Designing a minibinder against a bacterial nucleotidyltransferase

The target is a bacterial nucleotidyltransferase, or possibly one domain of it: MASFNDIETIKLIAKQFAELVKSQMNIKSVYLYGSVVKGANTEDSDIDIAVIGDDFTDDPIADTFKLMKIRRKIDNRIEPHPFKSSEFNKTNPFVAEIITTGIKIM

The starting design is a 76-residue minibinder: DEAVRKRRAVLSFVRSVERLPLPLRLRFARQLSRSEARFLRGLKRAGPGSPGLSAENAEDLLEILRDAFAEARRQQ

Backbone model:
Amino acid sequence: MASFNDIETIKLIAKQFAELVKSQMNIKSVYLYGSVVKGANTEDSDIDIAVIGDDFTDDPIADTFKLMKIRRKIDNRIEPHPFKSSEFNKTNPFVAEIITTGIKIM
Amino acid sequence: DEAVRKRRAVLSFVRSVERLPLPLRLRFARQLSRSEARFLRGLKRAGPGSPGLSAENAEDLLEILRDAFAEARRQQ
């Protein structure tokens, strides 16, 4: 499987992505989540990465596209998801799942 | 309308890629994320005149598509 990687390699890819994002904007934390952390990933699976920061705006499409430009320099399987810090708390069940089952990269 | 022009430019670029040989089209498709593909499919369905992407978002998407295509060509 040419595109399949084990979890340790995927964590390194996520770290590389997180470092590049940090160099360009203020971020608070980064989480790896989804099928790769649950051991259910395949060669077709995205690498789901939540990016939490205070520089994200009221235009989530623009925020997502900025992260898409960055991921291209690292690994095109990365599926980045921006969150404002105010949105990233356990009152949201989706965010709670990321916090409880995901891997904090930074 | 600037947003209509930018959306039309995105669709024109994609139409040009769709005319290319299958191997190149497949390599181009591999460069796009699930989210990017979804935004593009939505725009193709709605057309350039329908509200959706702002002029700035459409311009960003076009840049993303151009970079994806440049990478697909380098892999030949």

Every structure and outcome here is a computer prediction, and nothing has been measured at the bench.

1. Q: What does R30K do to the starting binder? A: The modelled interface improves. Position 30 sits in the binder's second helix, and neither arginine nor lysine holds a steady contact with the target here. The swap keeps the positive charge, while the binder's R34 stops resting against target D46. These contacts don't explain the gain, but the mutant becomes the incumbent, the best design so far.

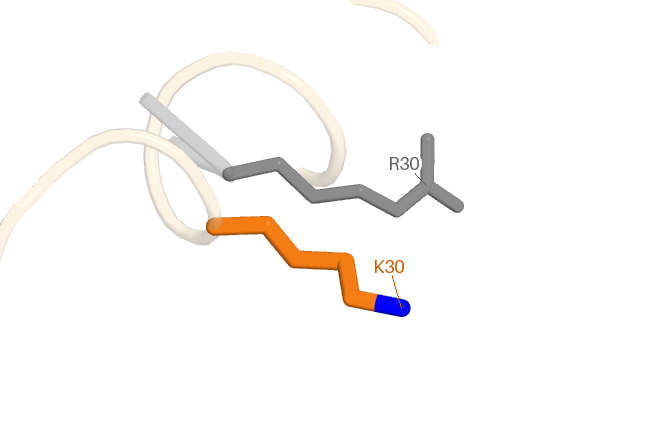
R30K, with no target residue near enough to draw; close-ups show the old side chain in gray, the new one in orange and target residues in blue. The close-ups each come from a single predicted structure, whose polar contacts are dashed; some don't hold up in repeat predictions, and the text doesn't count them.

2. Q: How does R34P/E63D fare? A: The modelled interface deteriorates sharply, and the binder can no longer be placed with confidence. In the incumbent, R34 in helix 3 forms salt bridges with target D46 and D48 and a backbone hydrogen bond with E79. Binder E63, in helix 4, pairs with target K69. Proline has neither a charge nor a backbone NH, and aspartate has less reach than glutamate, so either swap could be responsible. Neither is kept.

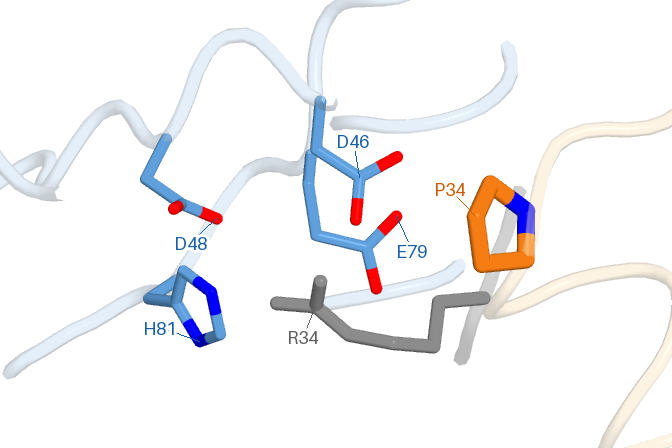
R34P beside target D46, D48, E79 and H81.

3. Q: What happens with Q31M/R34F/I64L? A: This mutant brings a large deterioration in the modelled interface, with no reliable placement, and is dropped. Binder Q31, in helix 2, had backbone hydrogen bonds with target R71 and R72 and a hydrogen bond to N76, while binder I64, in helix 4, lay against F65 and K69. Trading R34 for an uncharged ring beside the target's aspartates looks costly, though its effect can't be separated from the other swaps.

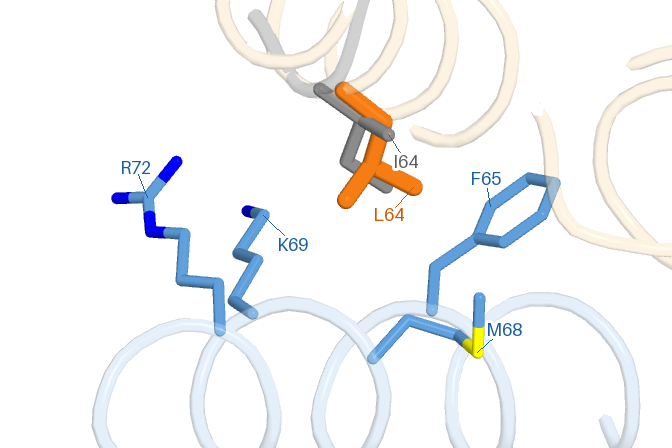
I64L among target F65, M68, K69 and R72.

4. Q: And E36W/A68D? A: The modelled interface deteriorates severely, leaving the binding mode uncertain. Binder E36, in helix 3, lay against target M68 and formed salt bridges with R71 and R72. Binder A68, in helix 4, only grazed R72. Tryptophan puts a bulky, neutral ring where an acid suited the arginines, a plausible cause, although A68D may contribute. The incumbent stays.

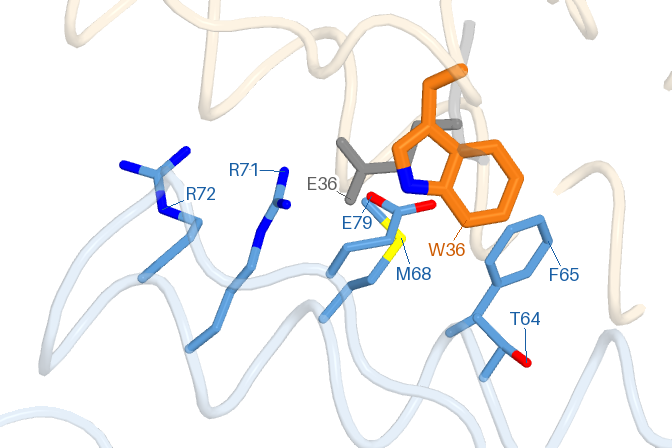
E36W with target F65, M68, R71, R72 and E79 nearby.

5. Q: What comes of L61F? A: A large improvement in the modelled interface. The binder's position 61, in helix 4, rests against target F65 both before and after. The partner is the same, so the gain probably lies in the fit: phenylalanine offers a broader nonpolar surface than leucine and can make ring-to-ring contact. This swap acts alone, earns the credit and is carried forward.

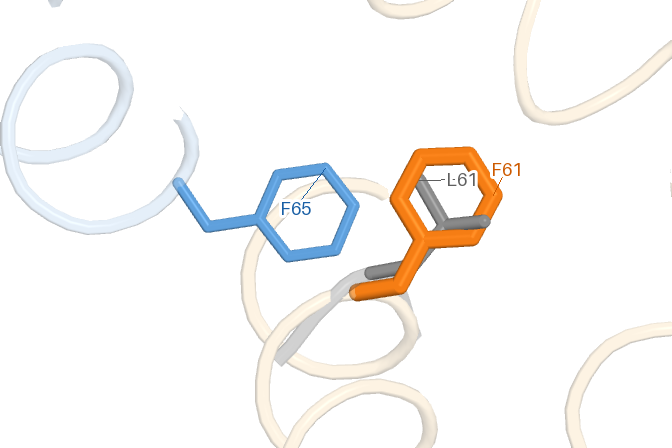
L61F next to target F65.

6. Q: Where does Q31D/A70E/E71Q lead? A: The modelled interface improves, and all three swaps join the incumbent. Binder D31 keeps the backbone hydrogen bonds with target R71 and R72, but now leans on N76 without hydrogen bonding to it. In helix 4, position 70 has no lasting contact either way. Binder E71 had none either, whereas Q71 lies along target R72 and hydrogen bonds to it and to N76. An amide can both donate and accept hydrogen bonds, which makes Q71 an appealing explanation, though it isn't tested alone.

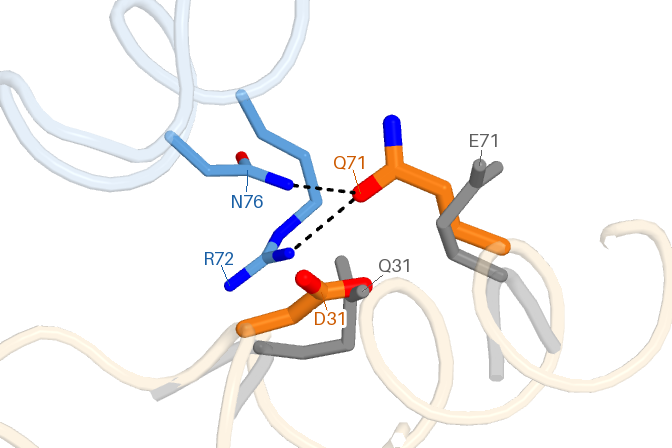
Q31D and E71Q near target R72 and N76.

7. Q: What is the effect of L20S/K30R? A: The result is an improved modelled interface and a new incumbent. Binder position 20 lies in a loop and makes no steady target contact as leucine or serine. K30 has by now picked up a salt bridge with target D44, which the return to arginine gives up. Elsewhere, binder Q71 gains a hydrogen bond to the backbone of target R72, as binder D31 loses its backbone bond with that residue. The contacts offer no clear reason for the gain, and neither swap can claim it alone.

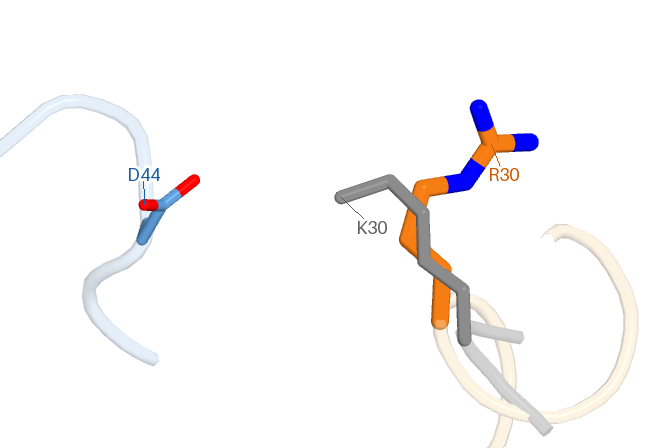
K30R and target D44.

8. Q: How does the design respond to L32E? A: Its modelled interface deteriorates greatly, so L32 stays. This binder loop residue only brushed target R71 and R72, and glutamate finds no steady partner despite those nearby positive charges. Its neighbors rearrange: binder D31 loses target R71 and N76, and binder S33 leaves M68 for a hydrogen bond to R71, with S35 taking over against M68. Leucine may therefore help by holding the loop in shape.

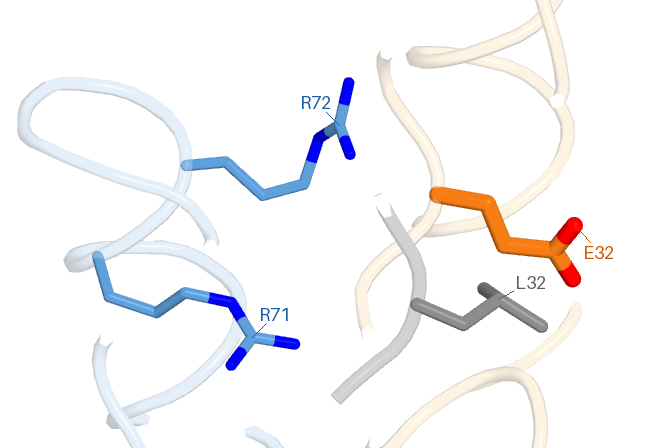
L32E close to target R71 and R72.

9. Q: What about E36K/I64V? A: The modelled interface deteriorates steeply, and no trustworthy arrangement of the complex emerges. Lysine at binder position 36 would bring a positive charge to target R71 and R72, where glutamate made salt bridges. Valine at binder position 64 offers less surface to F65 and K69 than isoleucine did. Charge repulsion is the likelier cause, but the swaps are tested together and both are discarded.

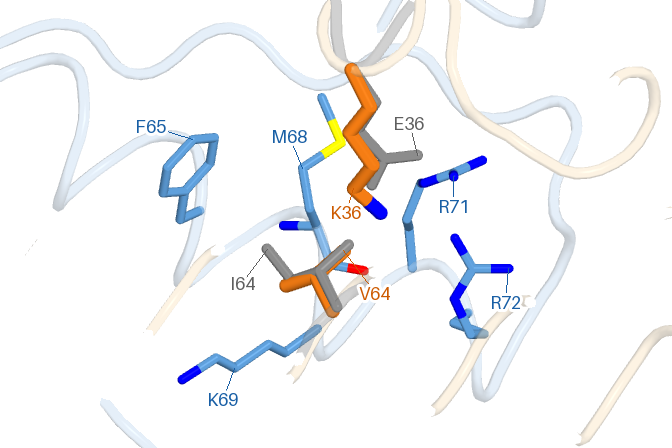
E36K and I64V, with the mutant laid onto the earlier design's pose, beside target F65, M68, K69, R71 and R72.

10. Q: How does D31E/R34L/D67N turn out? A: There is a major deterioration in the modelled interface, with the binder's position left in doubt. Binder D31, which met target R71 and N76, grows longer, and binder D67, at the fringe of R72 in helix 4, loses its charge. Leucine cannot replace R34's salt bridges with target D46 and D48. Every mutant lacking R34 so far has fared badly, which suggests that it matters, but each carries other swaps too. The incumbent is unchanged.

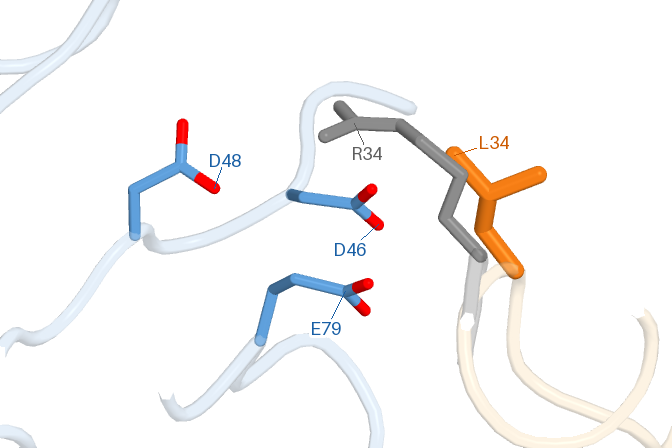
R34L facing target D46, D48 and E79.

11. Q: What follows from D31Q/N57Q/E59R? A: The modelled interface deteriorates by a wide margin, and the mutant is set aside. Binder Q31 recovers its original bonds with target R71, R72 and N76. In helix 4, Q57 keeps asparagine's hydrogen bond to target D59 and its contact with I61 and A62, and also reaches F65. Binder position 59 has no steady partner either way. Binder S33 gains a hydrogen bond to target E79, but binder Q71 loses its hold on R72. That loss may outweigh the additions, though it can't be pinned on one swap.

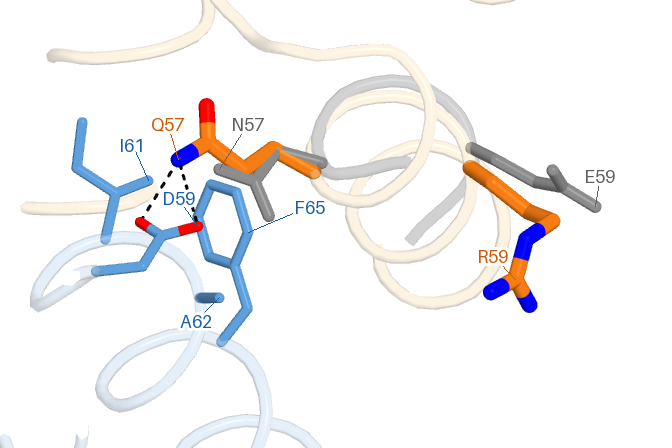
N57Q and E59R near target D59, I61, A62 and F65.

12. Q: What does E36Q/E63A give? A: A heavily deteriorated modelled interface, with no dependable docking. Both swaps remove a binder acid from a salt bridge: E36 paired with target R71 and R72, and E63 with K69. Glutamine is nearly the same shape as glutamate, so the result hints that charge matters on this basic stretch of target helix, without showing which loss costs more. Both glutamates are retained.

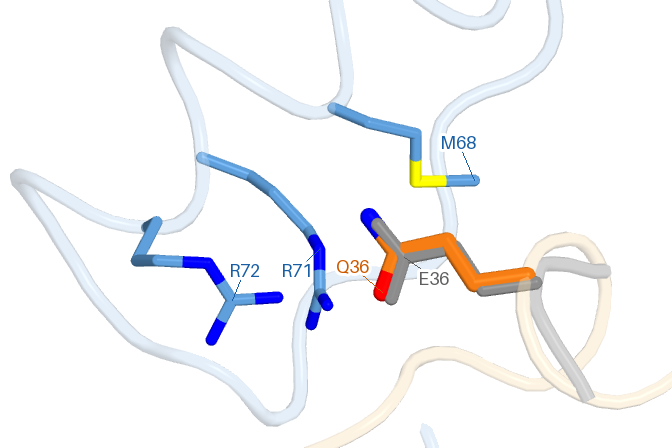
E36Q, with the mutant superimposed on the earlier design's pose, alongside target M68, R71 and R72.

13. Q: What does F61L do in the current background? A: The modelled interface deteriorates. The binder's leucine still touches target F65, and binder E63 settles against K69, while binder N57 loses contact with A62. This reversal agrees with mutant 5: the aromatic ring seems to fit F65 better than leucine does in both backgrounds. F61 remains.

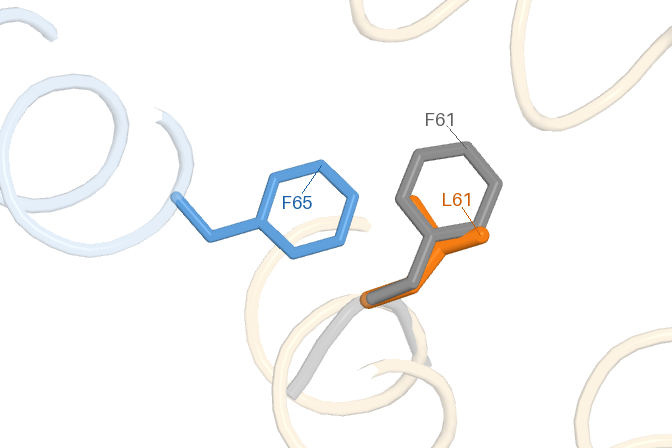
F61L alongside target F65.

14. Q: How does S35H/N57K/Q71S perform? A: The modelled interface deteriorates drastically, and the prediction settles on no convincing complex. Binder S35, in helix 3, hydrogen bonded to target E79 through both backbone and side chain, an arrangement that a histidine ring might crowd. Lysine changes the length and charge of binder N57 beside target D59, and serine is probably too short to replace Q71 at target R72 and N76. Any of these could contribute, and none is adopted.

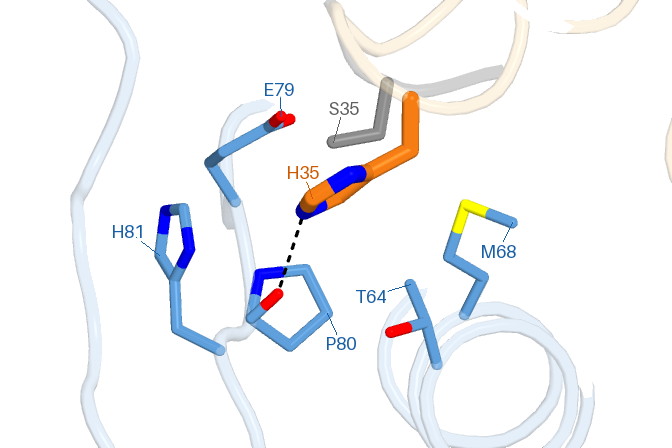
S35H surrounded by target T64, M68, E79, P80 and H81.

15. Q: What is the outcome of E36V? A: The modelled interface deteriorates substantially. Valine still touches target M68, but the salt bridges with R71 and R72 disappear. Binder D31 also loses R71 and N76, and S33 leaves M68. New hydrogen bonds, from binder S33 to target R71 and E79 and from the R34 backbone to D46, don't compensate. This swap isolates position 36, and together with the tryptophan, lysine and glutamine mutants it suggests that the negative charge is needed. E36 is kept.

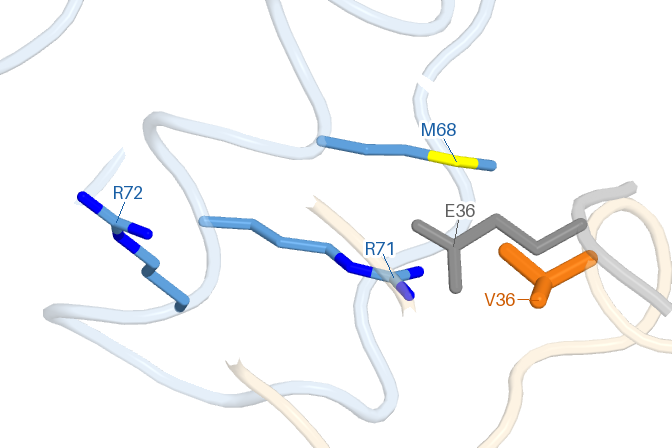
E36V with target M68, R71 and R72.

16. Q: Does F39L change anything? A: Yes, the modelled interface deteriorates. Binder F39, in helix 3, spans target I61 and F65, whereas leucine reaches only F65. Both side chains are nonpolar, so the smaller one probably just covers too little of this hydrophobic patch. The incumbent keeps its phenylalanine.

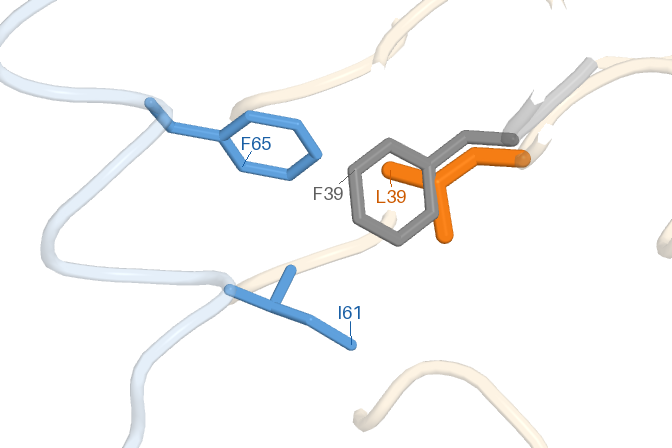
F39L opposite target I61 and F65.

17. Q: How about A68L? A: A deterioration of the modelled interface follows, and the swap is rejected. The binder's alanine lightly touched target R72, and leucine makes only glancing contact with N76. Meanwhile binder Q71, one helical turn away, loses its packing and a hydrogen bond with R72. The extra bulk appears to disturb that pairing while adding little of its own.

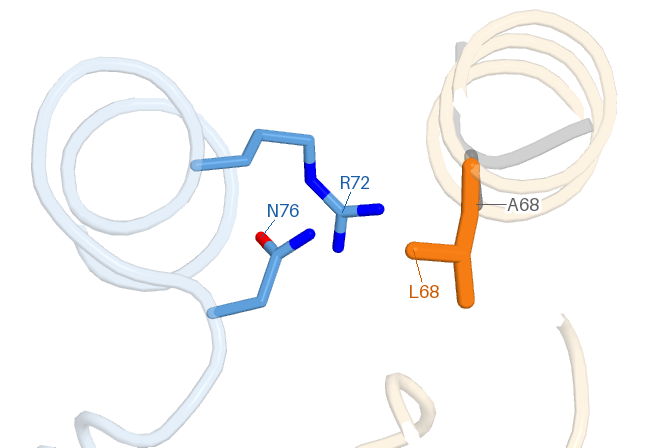
A68L in the vicinity of target R72 and N76.

18. Q: What happens under D31A/S33P/F39M? A: The modelled interface deteriorates strongly, with no credible placement for the binder. Alanine shortens binder D31, which rested on target N76. Proline constrains the loop where binder S33 met target M68, and methionine replaces F39's ring over I61 and F65 with a flexible chain. The last swap echoes F39L, but the loop may matter as much. The incumbent stands.

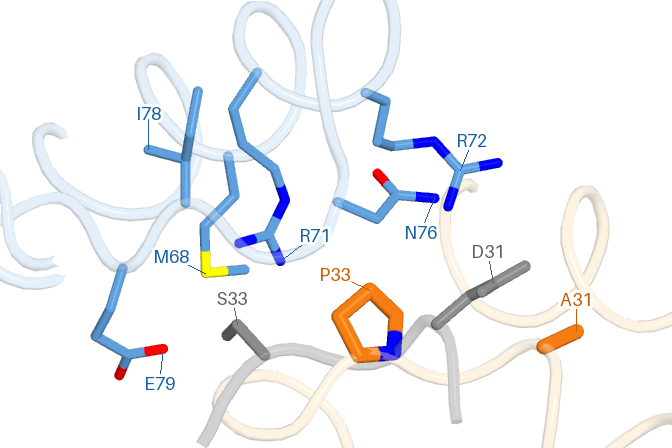
S33P and D31A near target M68, R71, R72, N76 and E79.

The best design overall is mutant 7, which carries L20S/Q31D/L61F/A70E/E71Q relative to the start, with position 30 back to arginine. Its modelled interface is greatly improved and confidently predicted.

Its sequence is: DEAVRKRRAVLSFVRSVERSPLPLRLRFARDLSRSEARFLRGLKRAGPGSPGLSAENAEDFLEILRDAFEQARRQQ

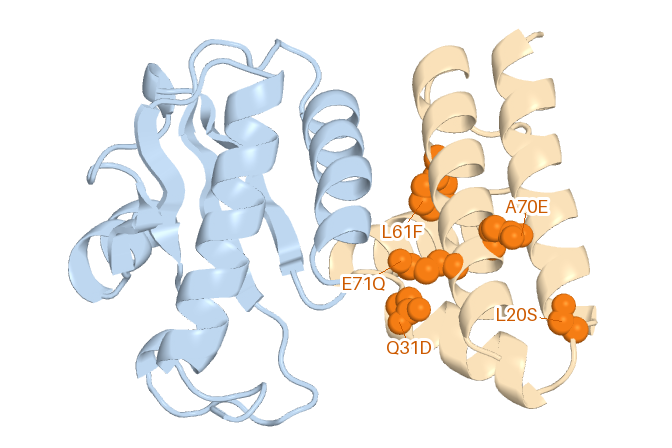
The final complex, with the target in pale blue, the binder in pale orange and the side chains that differ from the start as orange spheres.

So what does this target want from a binder? The predictions favor aromatic cover for the hydrophobic patch at target I61 and F65. Phenylalanine beats leucine at binder positions 39 and 61, each tested alone, and the binder's L53, N57 and I64 complete the packing around them.

They also favor matched charges. The firmest case is glutamate at binder position 36, facing target R71 and R72. Binder D60 and E63 pair with target K69, and binder R34 with D46 and D48, though none of these is tested alone. On similarly indirect evidence, polar side chains suit the remaining contacts: a small serine at binder position 35 for target E79, asparagine at 57 for D59, and glutamine at 71 for R72 and N76.

The predictions argue against removing or reversing the charge at binder position 36, shrinking either phenylalanine, putting glutamate at 32 or enlarging A68 to leucine. Mutants that replace R34 or put proline at 33 also fare poorly, always alongside other swaps. Even a residue with little direct contact deserves care, because changing it can cost its neighbors their hold on the target.